# Variants of a nanobody against Corynebacterium acyl carrier protein

The target was acyl carrier protein from Corynebacterium: MSNDFSAQLQARFQGAQPRNDSPEPSDVYGKLTQLISKVTGITEGLERDARFEDLGVASLDFIELTVRAEDEFKVRLEEETMAEISTIGELVNYVEEHQ

Starting nanobody, numbered sequentially rather than by an antibody scheme: EVQLVESGGGLVQAGGSLRLFCAASGFTNNKFSIAWLRQAPGKRREWVADILIEGYAAYADSVKDRFTISRDNAKNTVSLQMNSLKPEDTAIYFCARAGGFAGYFLWPGVSLYKYWGQGTQVTVSS

A model of the two together, with the target as the first chain:
Amino acid sequence: MSNDFSAQLQARFQGAQPRNDSPEPSDVYGKLTQLISKVTGITEGLERDARFEDLGVASLDFIELTVRAEDEFKVRLEEETMAEISTIGELVNYVEEHQ
Amino acid sequence: EVQLVESGGGLVQAGGSLRLFCAASGFTNNKFSIAWLRQAPGKRREWVADILIEGYAAYADSVKDRFTISRDNAKNTVSLQMNSLKPEDTAIYFCARAGGFAGYFLWPGVSLYKYWGQGTQVTVSS
């Protein structure tokens, strides 16, 4: 009996589809900045050239952001990659090149 | 500009203790992790301990239970309390931060660290 997939879908639907009151972004930049805002609460200063270190995000929020980004975009953020990515735009470019 | 400055090194007999300090300055915020790494004579640098802004810490197996990393976020300093020192702990000790957004995580390797202090010598005599 293959009930594992159905059970996982039911568990996800327990959270109910949250209303997204804004248009769903279609590009990686829009999706990533929306994700950053959901995880951190930061809504301004998310330009492509914005540096992550200037955003003031705490380490636990970065950990959550990484896990969620890997899941949403189906990418791996390897240690070496994360050490070379300093700006939002650099992360966007990486995702676009590897999804 | 970003600076990491170590202090507290010295000569100590086996079984003794030392406390190292790392002062960070020139950053736009202090929310990044800081690590201690060391380089023994004739050896490659190795990761020793790391700490997040929230206080979560990790340690290399070789120093686990003997070393304690801590941070004072108000002073933007990180310290390494080293107890039960052994001759094999003799090394130059560096504080360091990884590059990019990796600087907000714990990294038990060496290759990711981009910002380094000048190092402080710890010598443990028999």

All structures and binding effects here were computed, and none was measured experimentally.

## F101V

The first change replaced phenylalanine 101, in the binder's CDR3, with valine. The starting design had no reliable placement on the target, so the old contacts were unknown. F101V was predicted to strengthen binding greatly, and it became the running best.

V101 nestled against target F52, F62, M82 and I85, and its backbone hydrogen-bonded to the backbones of M82 and I85. A compact, branched side chain seemed to suit this hydrophobic patch.

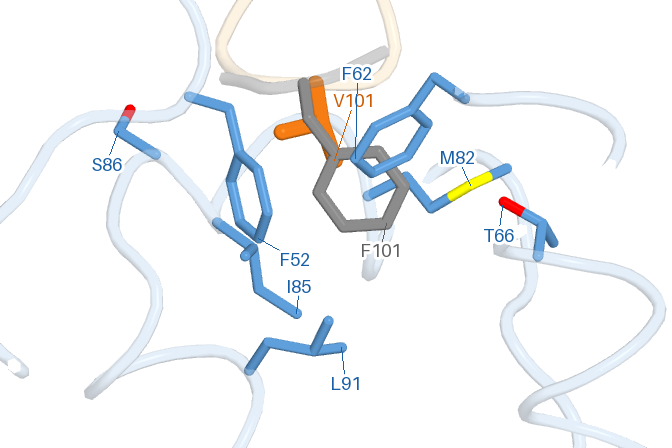
F101V near target F52, F62, M82 and I85, with the old side chain gray, the new one orange and target residues blue. Here and below, any dashes link polar atoms that lie close in one sampled model; the text goes by what most predictions agree on, which may be fewer bonds.

## V101P

Proline replaced that valine, with its hydrophobic contacts and backbone bonds. The modeled effect was to weaken binding sharply, so valine stayed.

No dependable complex emerged. Proline lacks an amide hydrogen and restricts the backbone, which probably interfered with pairing to the target's main chain.

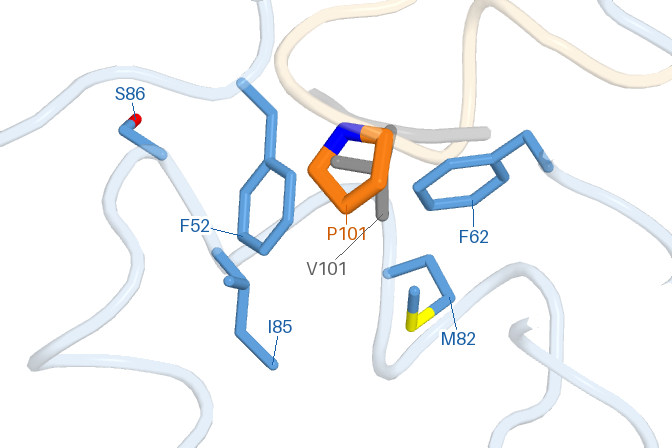
V101P beside target F52, F62, M82 and I85.

## E54M

Binder E54, in CDR2, rested against target S59 and L60 and hydrogen-bonded to their backbone. Changing it to methionine was a large predicted impairment and was not kept.

The variant could not be placed with confidence. Methionine offers similar reach but no carboxylate, so it likely could not replace those bonds.

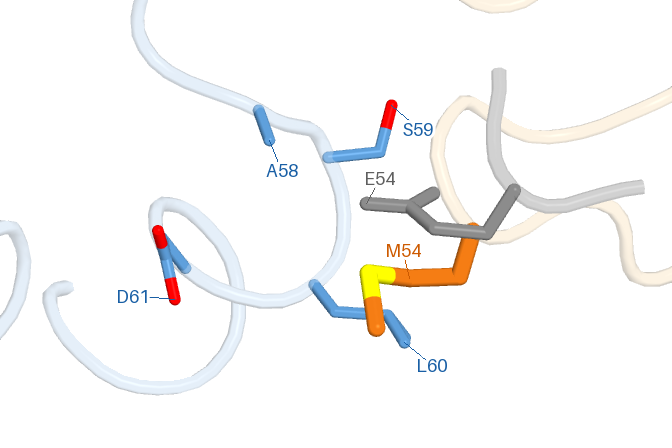
E54M laid onto the earlier pose, near target S59 and L60.

## L112F

In CDR3, binder L112 lay against target E79 and E80 and was changed to phenylalanine. The variant's affinity was estimated to be far below that of the running best, so leucine remained.

Its binding position was uncertain. A rigid ring may have been too bulky beside this target helix.

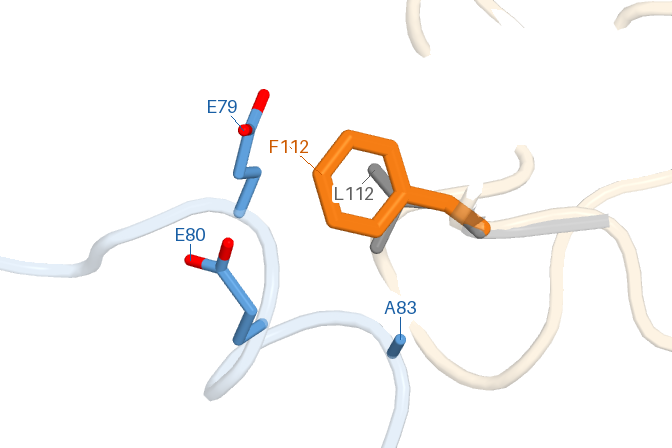
L112F laid onto the earlier pose, near target E79, E80 and A83.

## W107S

Serine replaced binder W107, a CDR3 residue that leaned on target E79 and M82. W107S was predicted to leave binding about as it was, and the running best kept tryptophan.

S107 only grazed E79. Losing so much side chain at no clear cost suggested that the ring's contacts contributed little overall.

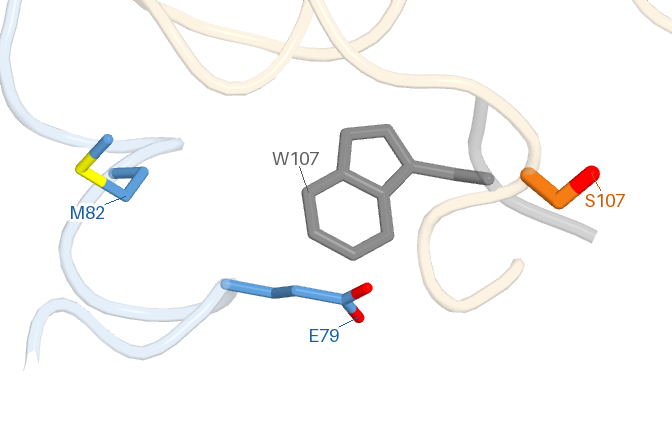
W107S beside target E79 and M82.

## S33K

Binder S33, in CDR1, made only glancing contact with target S59 before it became lysine. The computed effect was to weaken binding severely, and the change was dropped.

No convincing bound arrangement was found. There may have been too little room for a long, charged side chain.

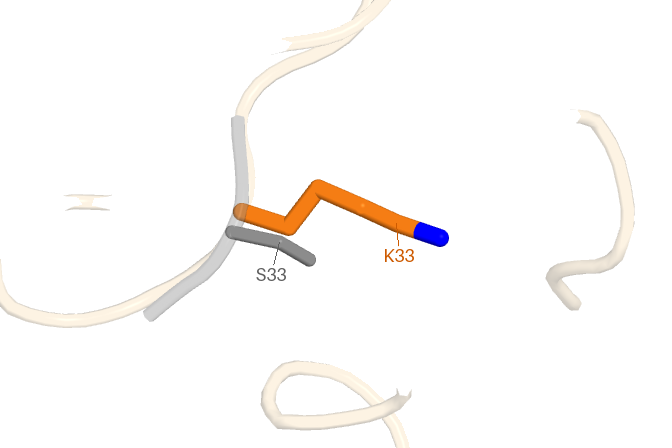
S33K, with no target residue close enough to draw.

## G109N

Asparagine replaced binder G109, a CDR3 residue with no consistent target contact. This was a predicted improvement, and G109N joined F101V in the running best.

N109 hydrogen-bonded to target E79. Its amide can donate a bond to an acidic neighbor, which plausibly explained the gain.

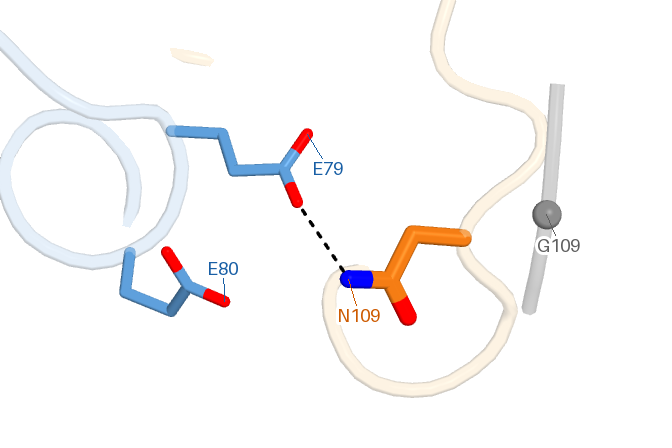
G109N beside target E79 and E80.

## N29L

Binder N29, in CDR1, brushed target E53, D54 and G56 and was changed to leucine. Estimated affinity fell far below that of the running best, so asparagine stayed.

L29 made no lasting contact. Binder E54 gained a hydrogen bond to target S59, but binder K31 lost contact with target A58 and S59, and binder L52 also left S59. A hydrophobic residue beside this acidic stretch may have shifted the loops.

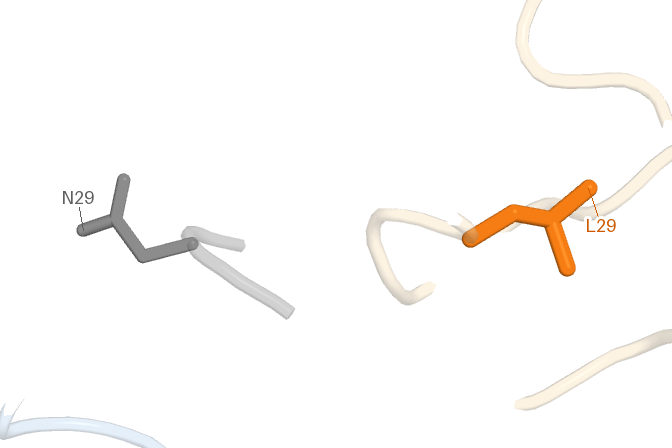
N29L with the old binder laid onto the new pose and no target residue close enough to draw.

## V101F

With N109 now present, phenylalanine returned in place of binder V101, which touched target F52, F62, M82 and I85. V101F was predicted to weaken binding greatly and was not carried forward.

F101 kept the backbone bonds but traded packing against target I85 for L65. Binder K31 and L112 gained contacts, while binder F32 lost target E53, and binder Y104 lost its bond to target F52 and its packing against V57. The larger ring apparently fitted only by disturbing its neighbors.

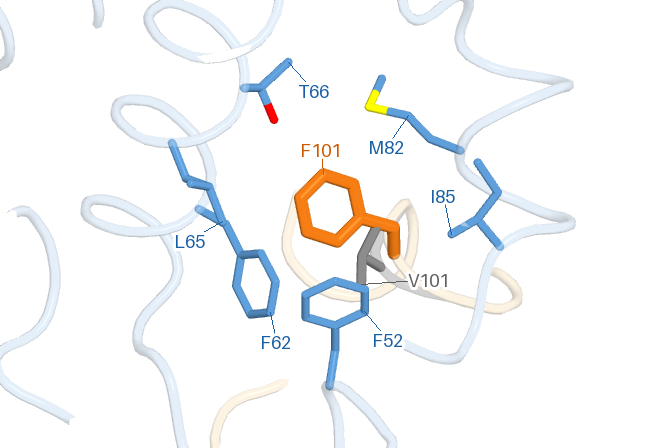
V101F near target F52, F62, L65, M82 and I85, with the old binder laid onto the new pose.

## F32H

Histidine replaced binder F32, which sat in CDR1 against target E53. The modeled effect was much weaker binding, so phenylalanine was retained.

H32 hydrogen-bonded to E53, and binder Y104 reached target A58. However, binder K31 and L52 lost the same contacts as with N29L. Those losses around target A58 and S59 may have outweighed the new bond.

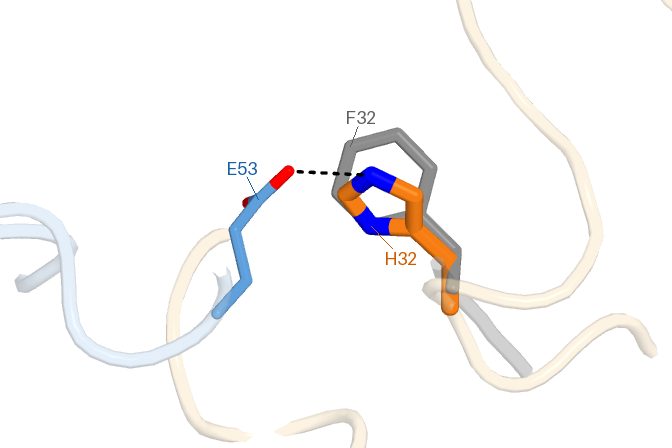
F32H near target E53, with the old binder laid onto the new pose.

## N30R

Binder N30, in CDR1, had no persistent contact with the target. Changing it to arginine was a large predicted impairment, leaving the running best unchanged.

R30 had no persistent contact either, so the contacts did not explain this result.

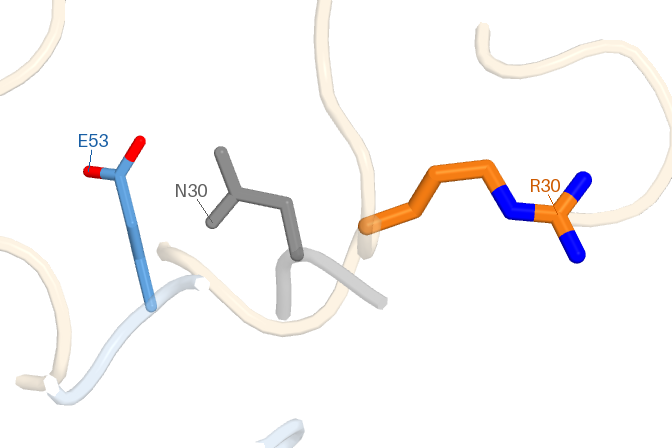
N30R near target E53.

## V101G

Glycine removed the side chain of binder V101 from among target F52, F62, M82 and I85. Affinity was estimated to be far lower than that of the running best, and valine stayed.

The complex had no trustworthy geometry. Glycine probably left the hydrophobic patch unfilled and loosened the loop.

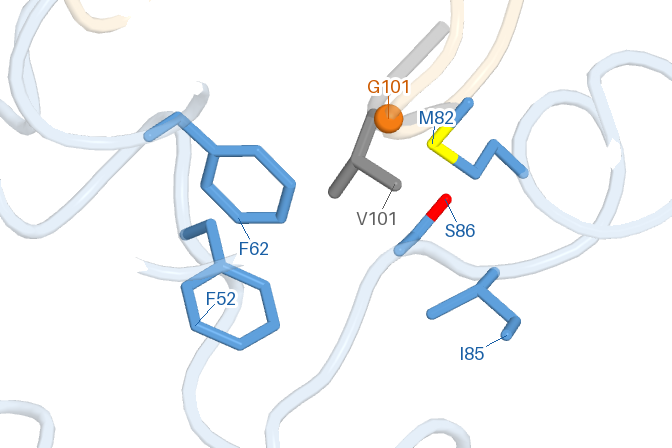
V101G laid onto the earlier pose, near target F52, F62, M82 and I85.

## L112F with N109 present

Binder L112, still against target E79 and E80, was changed to phenylalanine in the design carrying N109. L112F was again predicted to weaken binding greatly and was discarded.

Placement was once more uncertain, consistent with a poor fit for the ring in either background.

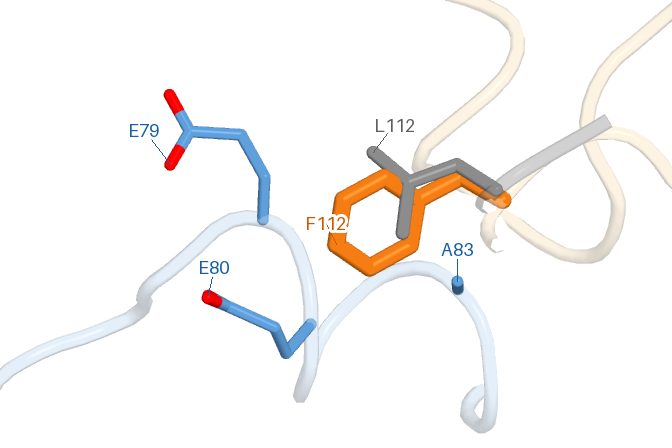
L112F beside target E79, E80 and A83.

## E54R

Arginine reversed the charge of binder E54, the hydrogen-bonding partner of target S59 and L60. The computed effect was to weaken binding sharply, so glutamate remained.

No reliable placement resulted. Backbone amides at the start of a helix often favor an acceptor such as glutamate, a role arginine presumably could not fill.

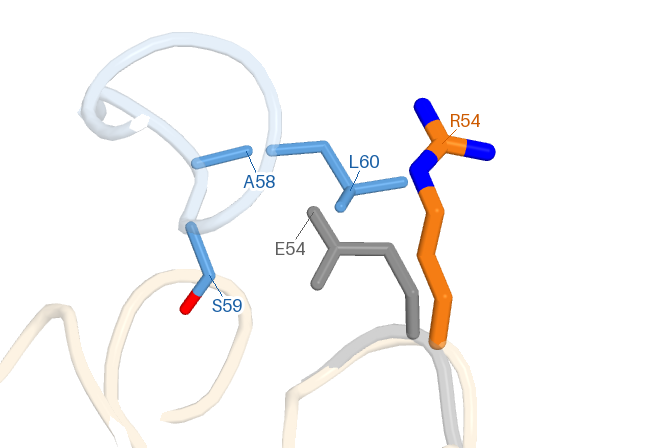
E54R laid onto the earlier pose, near target A58, S59 and L60.

## E54D

Aspartate kept the charge of binder E54 but shortened the side chain that reached target S59 and L60. This was a large predicted impairment and was not adopted.

D54 had no stable target contact. Binder K31 and L52 lost packing against target A58 and S59, respectively, and binder Y104 shifted partners. Taken with methionine and arginine, this suggested that the position needed both a carboxylate and glutamate's length.

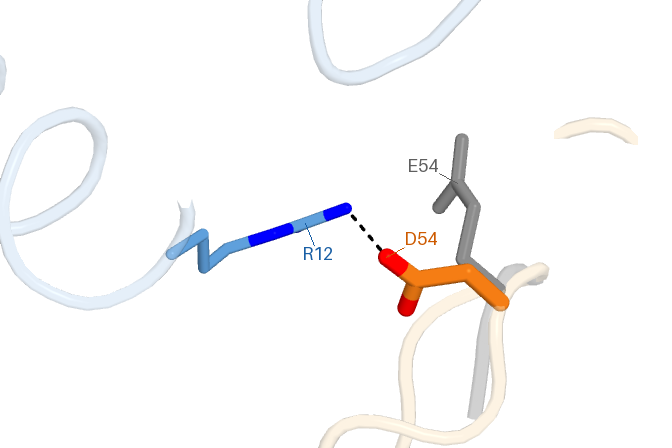
E54D near target R12, with the old binder laid onto the new pose.

## Y104F

Binder Y104, in CDR3, hydrogen-bonded to the backbone of target F52 and E53 and lay against V57, S59 and F62. Phenylalanine removed its hydroxyl. Estimated affinity was lower than that of the running best, so tyrosine stayed.

F104 touched target F52, S59 and F62 and kept its own backbone bond to S59. The missing hydroxyl bonds were the likely cost, perhaps softened by the remaining ring contacts.

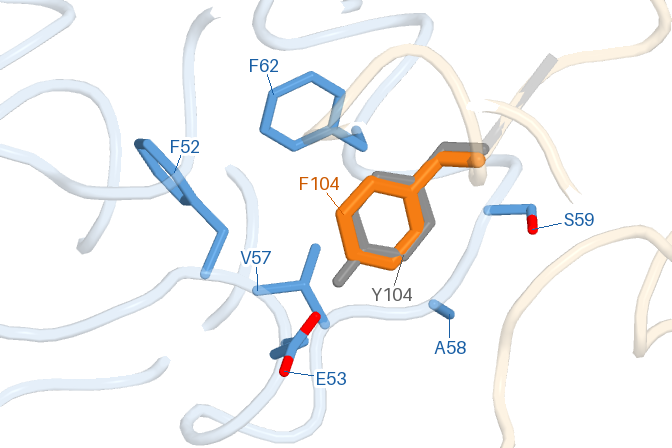
Y104F among target F52, E53, V57, S59 and F62.

## I53Y

Tyrosine replaced binder I53, a CDR2 residue that only skimmed target A58 and S59. I53Y was predicted to strengthen binding and entered the running best.

Y53 settled against A58. Binder T28, L52 and Y104 gained contacts with target E53, I63 and the V57 backbone, respectively. Meanwhile, binder K31 and Y104 lost bonds to target S59 and F52, and binder F32 left target E53. Fuller packing may have helped, although the gain could not be traced to one contact.

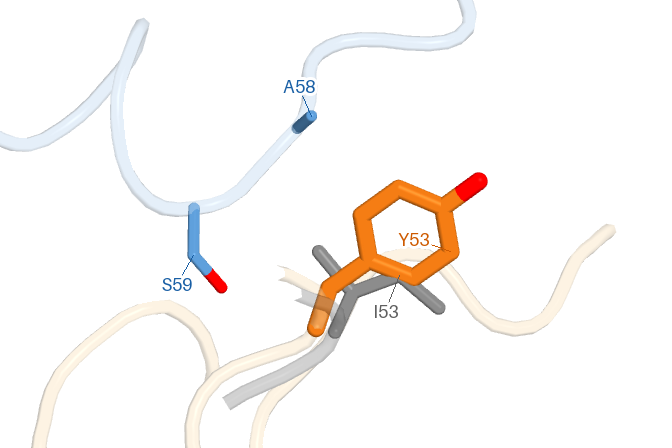
I53Y beside target A58 and S59.

## I53Y/F101V/G109N

The overall best carried I53Y/F101V/G109N. It had a confidently modeled interface and was predicted to bind far better than the start.

Its sequence: EVQLVESGGGLVQAGGSLRLFCAASGFTNNKFSIAWLRQAPGKRREWVADILYEGYAAYADSVKDRFTISRDNAKNTVSLQMNSLKPEDTAIYFCARAGGVAGYFLWPNVSLYKYWGQGTQVTVSS

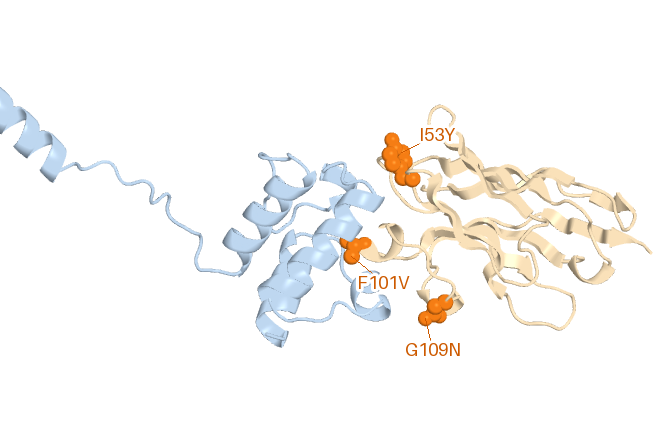
The final complex, with the target pale blue, the binder pale orange and the side chains changed by I53Y/F101V/G109N as orange spheres.

## What this target wants from a binder

The predictions favored a compact hydrophobic side chain at binder position 101, where valine met target F52, F62, M82 and I85 while pairing backbone to backbone. They also favored glutamate at binder 54 for the backbone of target S59 and L60, tyrosine with its hydroxyl at binder 104, and leucine at binder 112. Asparagine at binder 109 and tyrosine at binder 53 added contacts with target E79 and A58.

In the final model, binder F105 also covered target F62, I63, T66 and M82, and binder R97 and K114 formed salt bridges with target E53 and E84. No variant tested their importance.

Within the binder, the predictions disfavored phenylalanine, proline or glycine at 101, a shorter, neutral or positive residue at 54, and phenylalanine at 112. W107 tolerated serine, yet every CDR1 change tried, at 29, 30, 32 and 33, carried a large predicted cost. Sparse contact with the target did not mean that a position was free to change.